# Reading a minibinder interface on thiamine-phosphate synthase

The target is a bacterial thiamine-phosphate synthase: MDKPYGLYLILTNPVAGYEACAWAAVNQGLRYLQLRMKHAPREEILEKALSLREITKGSKTLFIVNDHVDIAKEADADGVHLGQEDMSLEEARSMWTAPGKQFGLSTHGVEQELAARDLQPDYIGVGPVFPTPTKDKPDPTVGLEAMGRIIKGSPLSCVAIGGINPENLPQVLEHGAGNFSVVRAVNQSHDPESAIANLMDVWRKHYP

The starting design is a 78-residue minibinder: SEEEEAYADKTRRVFRRAREALEAGGPESAIALKYGLKYMRRLRNQGKLIGLSPEDEADLALFKEEYPEIFAEKDDDQ

The site centres on a target helix carrying Ala20, Trp23 and Asn27, flanked by target residues Glu54 to Gly58 and Asp191 to Glu193. The binder's first helix faces the Glu54 side, while its second covers the central helix and the other flank. All structures and binding effects here are computed predictions, not measurements. Substituted positions always belong to the binder.

## Design 1: Lys10 to Gln and Lys74 to Ser

Lys10, in the first helix, rests against target Gly58 and hydrogen-bonds to its backbone. Lys74, in a loop, has no lasting target contact. With Gln and Ser there, is the predicted binder better, worse or equivalent?

Result: A better predicted binder than the start, and now the current lead.

Gln10 keeps the hydrogen bond without the packing, and binder Arg17 gains contact with target Trp23. That contact may help, but neither substitution can be credited alone.

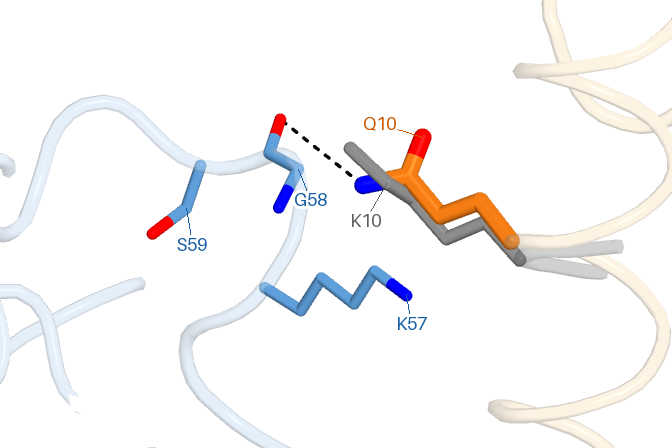
Lys10 to Gln beside target Lys57, Gly58 and Ser59, with the old side chain gray, the new one orange and target residues blue. In every panel, a dashed line is a polar contact in that particular model; the text counts only contacts that most of the models share.

## Design 2: Arg17 to Asn and Glu28 to Leu

Arg17, in the first helix, touches target Trp23 and Ile55, hydrogen-bonds to Ser51 and forms a salt bridge with Glu54. Glu28, in the second, lies against target Ala16 and Gly17. How does binding fare with Asn and Leu?

Result: Predicted binding is severely impaired, and the current lead stays.

No reliable binding arrangement emerges. Short, polar Asn may fail to cover the nonpolar surface that Arg reaches, though Leu28 could also contribute.

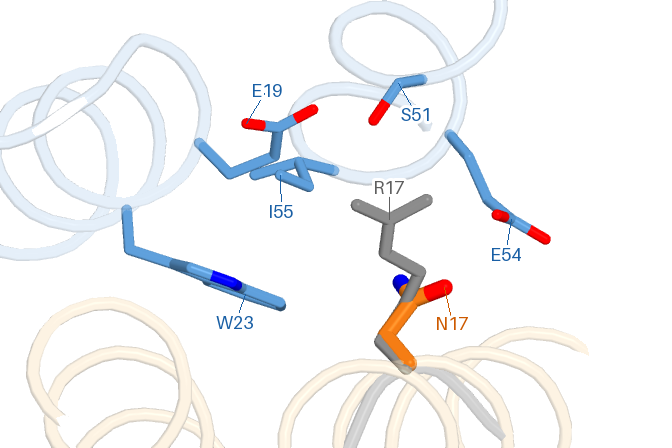
Arg17 to Asn, overlaid on the earlier pose, near target Trp23, Glu54 and Ile55.

## Design 3: Gln10 to Arg and Gln46 to Arg

Gln10 hydrogen-bonds to the backbone of target Gly58, while Gln46, in the second helix, has no regular partner on the target. What happens to predicted affinity when both become Arg?

Result: Predicted affinity holds about steady, so neither substitution is kept.

Arg10 retains the bond and adds packing against target Gly58, and Arg46 stays free. Lys, Gln and Arg can all donate a hydrogen bond, which may be why each fits position 10.

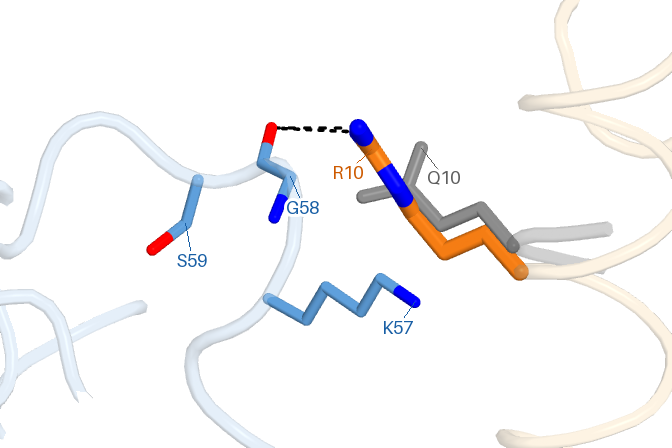
Gln10 to Arg beside target Lys57, Gly58 and Ser59.

## Design 4: Gly36 to Gln

Gly36, in the second helix, only grazes target Trp23. Does Gln make a better, worse or equivalent binder?

Result: A far worse predicted binder, so Gly36 remains.

The binder cannot be placed with confidence. Glycine's lack of a side chain probably lets the helix approach the target's tryptophan ring closely.

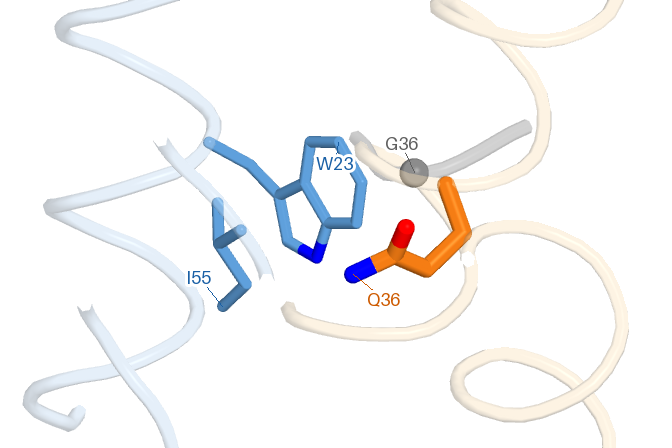
Gly36 to Gln, overlaid on the earlier pose, near target Trp23 and Ile55.

## Design 5: Gly36 to Val

The same glycine, at the edge of target Trp23, now becomes a compact, nonpolar Val. What is the binding outcome?

Result: Modelled binding is impaired, and Val is set aside.

Val36 presses against target Trp23, and binder Arg17 gains a hydrogen bond to the backbone of target Ser51. However, binder Arg13 loses its bond to the backbone of target Glu54, and binder Ala32 leaves target Glu19. The added bulk seems to buy a local contact by shifting its neighbours.

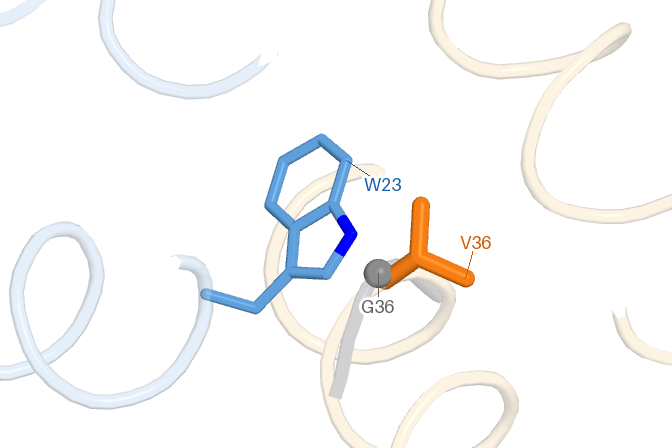
Gly36 to Val beside target Trp23.

## Design 6: Arg13 to Gln and Tyr39 to Trp

Arg13, in the first helix, lies along target Glu54 and Lys57 and hydrogen-bonds to their backbones. Tyr39, in the second, touches target Trp23 and Val26. How does predicted affinity respond to Gln and Trp?

Result: Predicted affinity falls sharply, and the current lead stands.

There is no dependable model of this complex. Gln may be too short for those backbone bonds, or Trp too large for its space; the pair cannot separate these explanations.

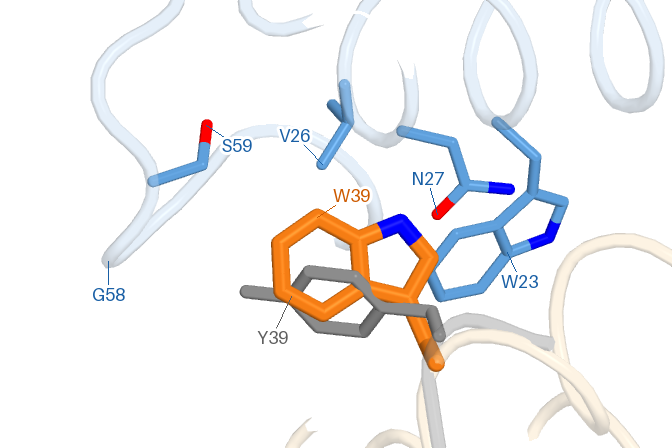
Tyr39 to Trp, overlaid on the earlier pose, near target Trp23, Val26 and Asn27.

## Design 7: Ile31 to Leu

Ile31, in the second helix, sits against target Ala16 and Ala20. Is the binder better, worse or equivalent with its isomer Leu?

Result: A better predicted binder, which becomes the current lead.

Leu31 keeps target Ala20 and trades Ala16 for Pro192. Branching farther from the backbone may help it bridge this nonpolar patch, and Leu also generally suits helices better than Ile.

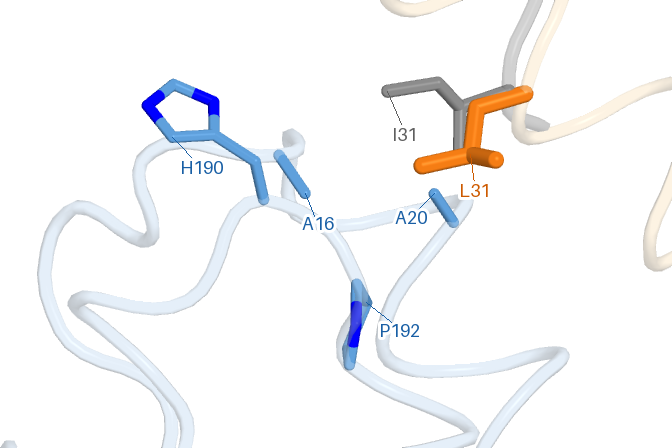
Ile31 to Leu among target Ala16, Ala20, His190 and Pro192.

## Design 8: Arg16 to Trp and Ala32 to Lys

Arg16, in the first helix, forms a salt bridge with target Glu54. Ala32, in the second, nestles against target Glu19 and Ala20. What do Trp and Lys do to binding?

Result: Computed binding is greatly impaired, and both substitutions are dropped.

The binder docks differently, with Lys32 pairing with target Asp2 and touching Pro155, and Trp16 finding no lasting partner. Lys probably cannot fit where Ala does, although Trp16 may share the blame.

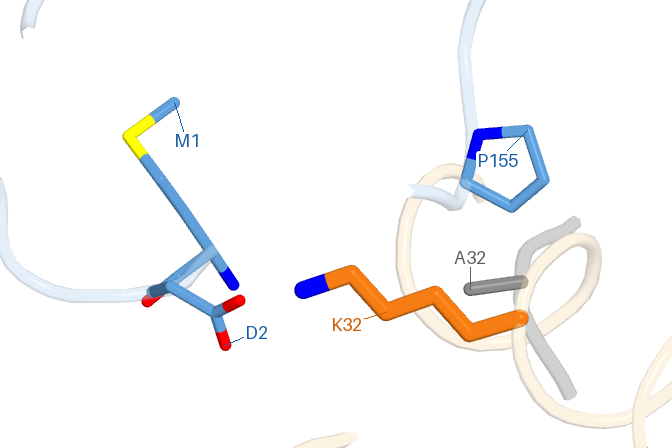
Ala32 to Lys near target Met1, Asp2 and Pro155, with the earlier binder overlaid on this design's pose.

## Design 9: Leu31 to Lys and Tyr35 to Phe

Leu31 touches target Ala20 and Pro192. Tyr35, a helical turn away, contacts target Ala20, Trp23, Ala24, Pro192 and Glu193, with hydrogen bonds to Asn27, Asp191 and the Glu193 backbone. Where does predicted affinity go with Lys and Phe?

Result: Predicted affinity falls steeply, leaving the current lead in place.

The binder's position becomes uncertain. Lys brings charge to a nonpolar patch and Phe removes a hydrogen-bonding hydroxyl, so either could be responsible.

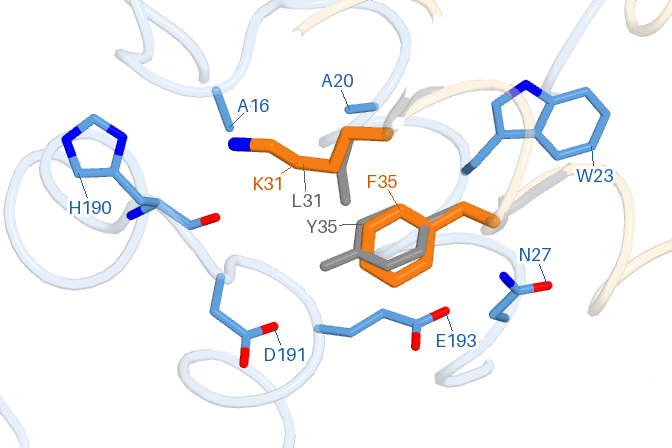
Leu31 to Lys and Tyr35 to Phe, overlaid on the earlier pose, near target Ala20, Trp23, Asp191 and Glu193.

## Design 10: Glu28 to His

Glu28 leans on the target loop at Ala16 and Gly17. Does His give a better, worse or equivalent binder?

Result: Roughly equivalent in prediction, so Glu28 stays.

His28 keeps that packing and hydrogen-bonds to the backbone of target Val15, while binder Arg42 loses a bond to the backbone of target Val26. The gain and loss may cancel.

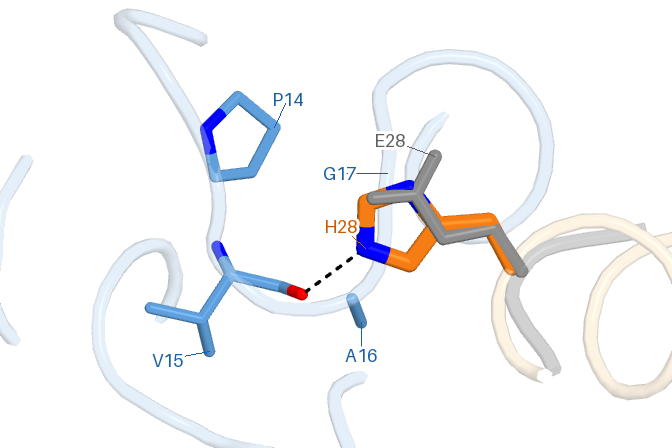
Glu28 to His beside target Val15, Ala16 and Gly17.

## Design 11: Arg17 to Phe and Tyr39 to Asn

Arg17 touches target Trp23 and Ile55 and makes polar links to Ser51 and Glu54. Tyr39 covers target Trp23 and Val26. How does binding fare with Phe and Asn?

Result: Predicted binding is essentially unchanged, and neither is carried forward.

Phe17 contacts target Glu19, Trp23 and Ile55, while Asn39 touches target Trp23 and hydrogen-bonds to Asn27. Binder Val14 also reaches target Trp23. Against this, binder Leu31 loses target Pro192, binder Arg42 loses its bond to target Val26, and binder Glu28 nears the like-charged target Glu19. The salt bridge at position 17 looks dispensable, though the substitutions may offset each other.

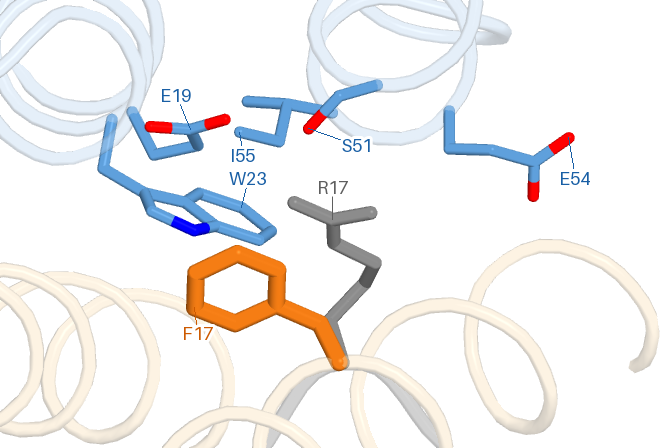
Arg17 to Phe among target Glu19, Trp23, Glu54 and Ile55.

## Design 12: Arg17 to Leu

Arg17 now changes alone, from its place against target Trp23 and Ile55, bonded to Ser51 and Glu54. What does Leu do to predicted affinity?

Result: Predicted affinity rises, making this the current lead.

Leu17 fits against target Trp23, Glu54 and Ile55 without the hydrogen bond or salt bridge. This patch apparently rewards nonpolar coverage more than polar links, which must compete with water.

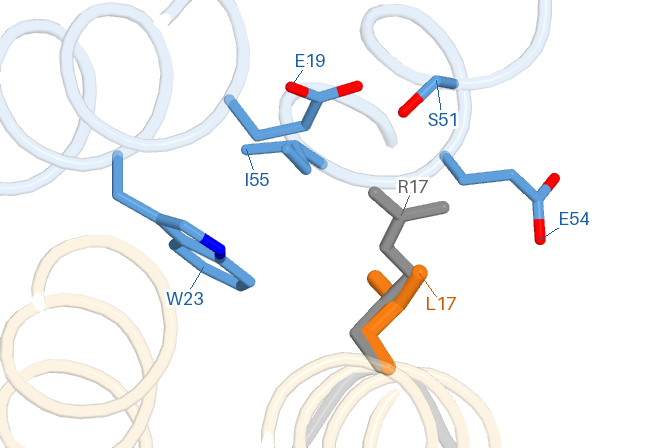
Arg17 to Leu among target Trp23, Ser51, Glu54 and Ile55.

## Design 13: Glu28 to Gln and Arg44 to Leu

Glu28 touches target Ala16 and Gly17, while Arg44, in the second helix, makes no consistent target contact. Do Gln and Leu give a better, worse or equivalent binder?

Result: An approximately equivalent predicted binder, so the current lead continues.

Gln28 keeps the packing and adds a hydrogen bond to the backbone of target Val15, and Leu44 stays off the interface. As with His28, that bond brings no evident benefit.

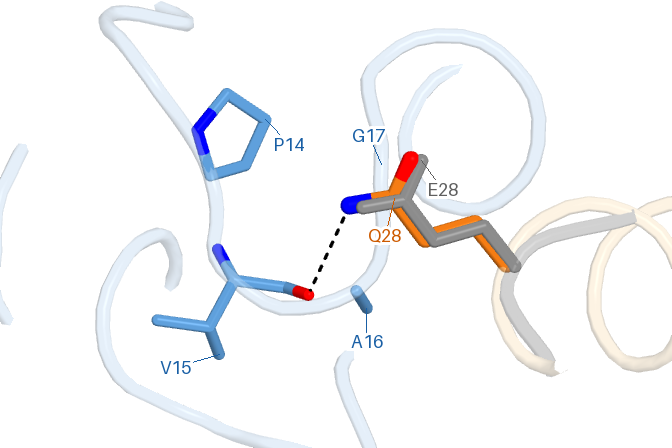
Glu28 to Gln beside target Val15, Ala16 and Gly17.

## Design 14: Gly36 to Trp

Gly36 has only glancing contact with target Trp23. What is the binding outcome of placing another Trp opposite it?

Result: Modelled binding is severely impaired, and Gly36 is retained.

No trustworthy arrangement is found. Together with Gln and Val, this suggests that the position has little room for a side chain.

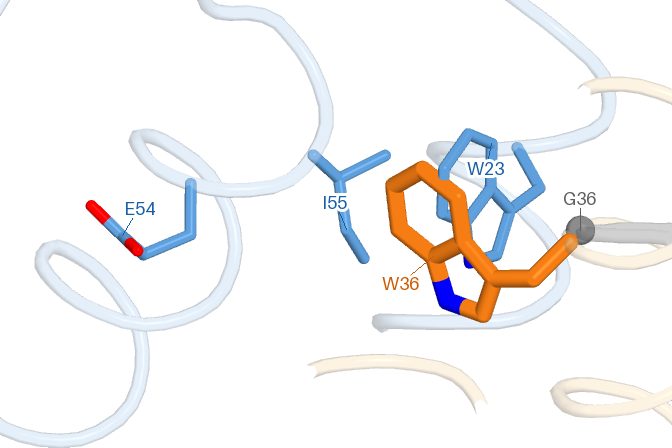
Gly36 to Trp, overlaid on the earlier pose, near target Trp23, Glu54 and Ile55.

## Design 15: Ala32 to Leu

Ala32 meets target Glu19 and Ala20. How does predicted affinity change with Leu?

Result: Predicted affinity falls a long way, so Ala32 stays.

Leu32 touches the same residues, but binder Glu28 loses target Ala16 and Gly17, and binder Leu31 loses target Pro192. The larger side chain probably props this end of the helix away from the target.

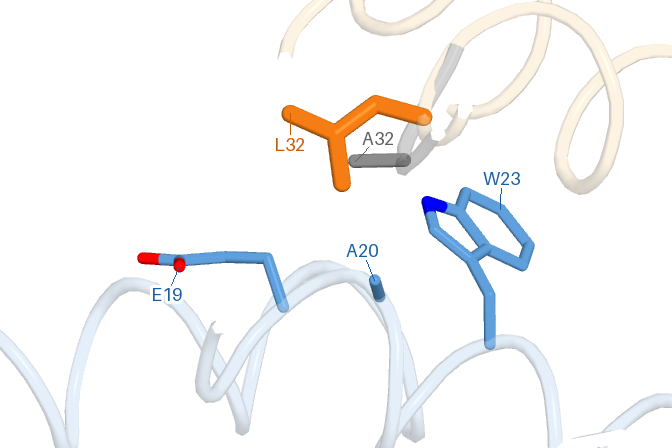
Ala32 to Leu beside target Glu19, Ala20 and Trp23.

## Design 16: Arg16 to Asn

Arg16 pairs its charge with target Glu54. Is the binder better, worse or equivalent with neutral Asn?

Result: About equivalent in prediction, and Arg16 is kept.

Asn16 has no stable target contact, and binder Arg13 loses its bond to the backbone of target Glu54. These links seem to contribute little overall.

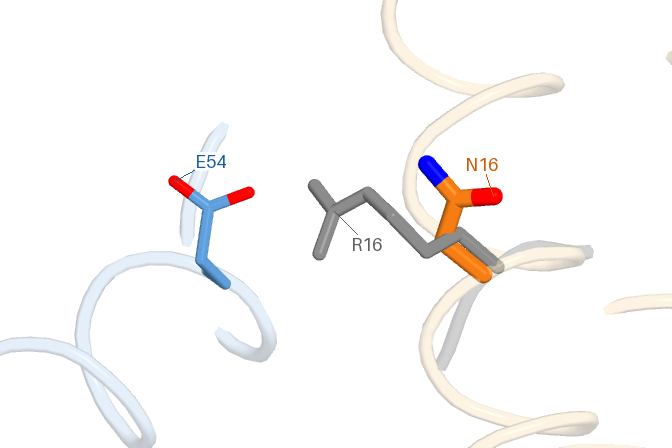
Arg16 to Asn near target Glu54.

## Design 17: Ala32 to Tyr

Ala32, against target Glu19 and Ala20, becomes an aromatic Tyr. How does binding fare?

Result: Predicted binding is greatly impaired, and the current lead is unchanged.

The binder has no well-defined placement. Crowding is the likely cause, consistent with the designs carrying Leu or Lys here.

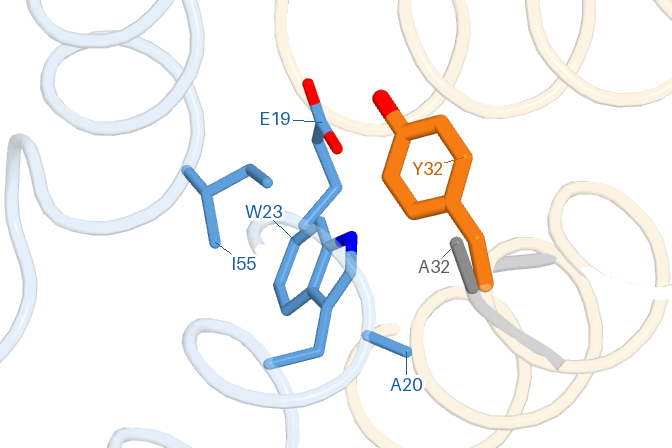
Ala32 to Tyr near target Glu19, Ala20, Trp23 and Ile55.

## What this target wants from a binder

The best overall is Design 12, which carries Lys10 to Gln, Arg17 to Leu, Ile31 to Leu and Lys74 to Ser. Its interface is confidently modelled, and it is predicted to bind far better than the start.

Its sequence is: SEEEEAYADQTRRVFRLAREALEAGGPESALALKYGLKYMRRLRNQGKLIGLSPEDEADLALFKEEYPEIFAESDDDQ

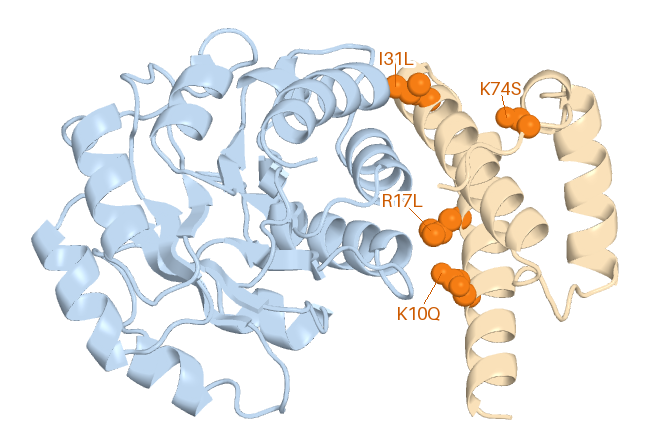
The whole final complex, with the target pale blue, the binder pale orange and side chains that differ from the start as orange spheres.

The predictions favor nonpolar packing on either side of the target's central helix: binder Leu17 against target Trp23 and Ile55, and binder Leu31 against target Ala20 and Pro192. Between them, they favor Ala32 and Gly36 on the binder, where every larger residue tried fares worse.

Binder Tyr35 and Arg13 combine packing with hydrogen bonds and look worth preserving, although each is replaced only alongside another substitution. Binder Lys38 pairs with target Glu193, and binder Arg42 bonds to the backbone of target Asn27, but neither is varied.

The predictions are more permissive at the edges. Binder position 10 accepts several hydrogen-bond donors, position 16 accepts Asn, and position 28 accepts Glu, His or Gln. Binder Tyr39 can give way to Asn, at least alongside Phe17. What they disfavor most clearly is bulk at positions 32 and 36, with weaker evidence against Asn at 17, Lys at 31 and Trp at 39.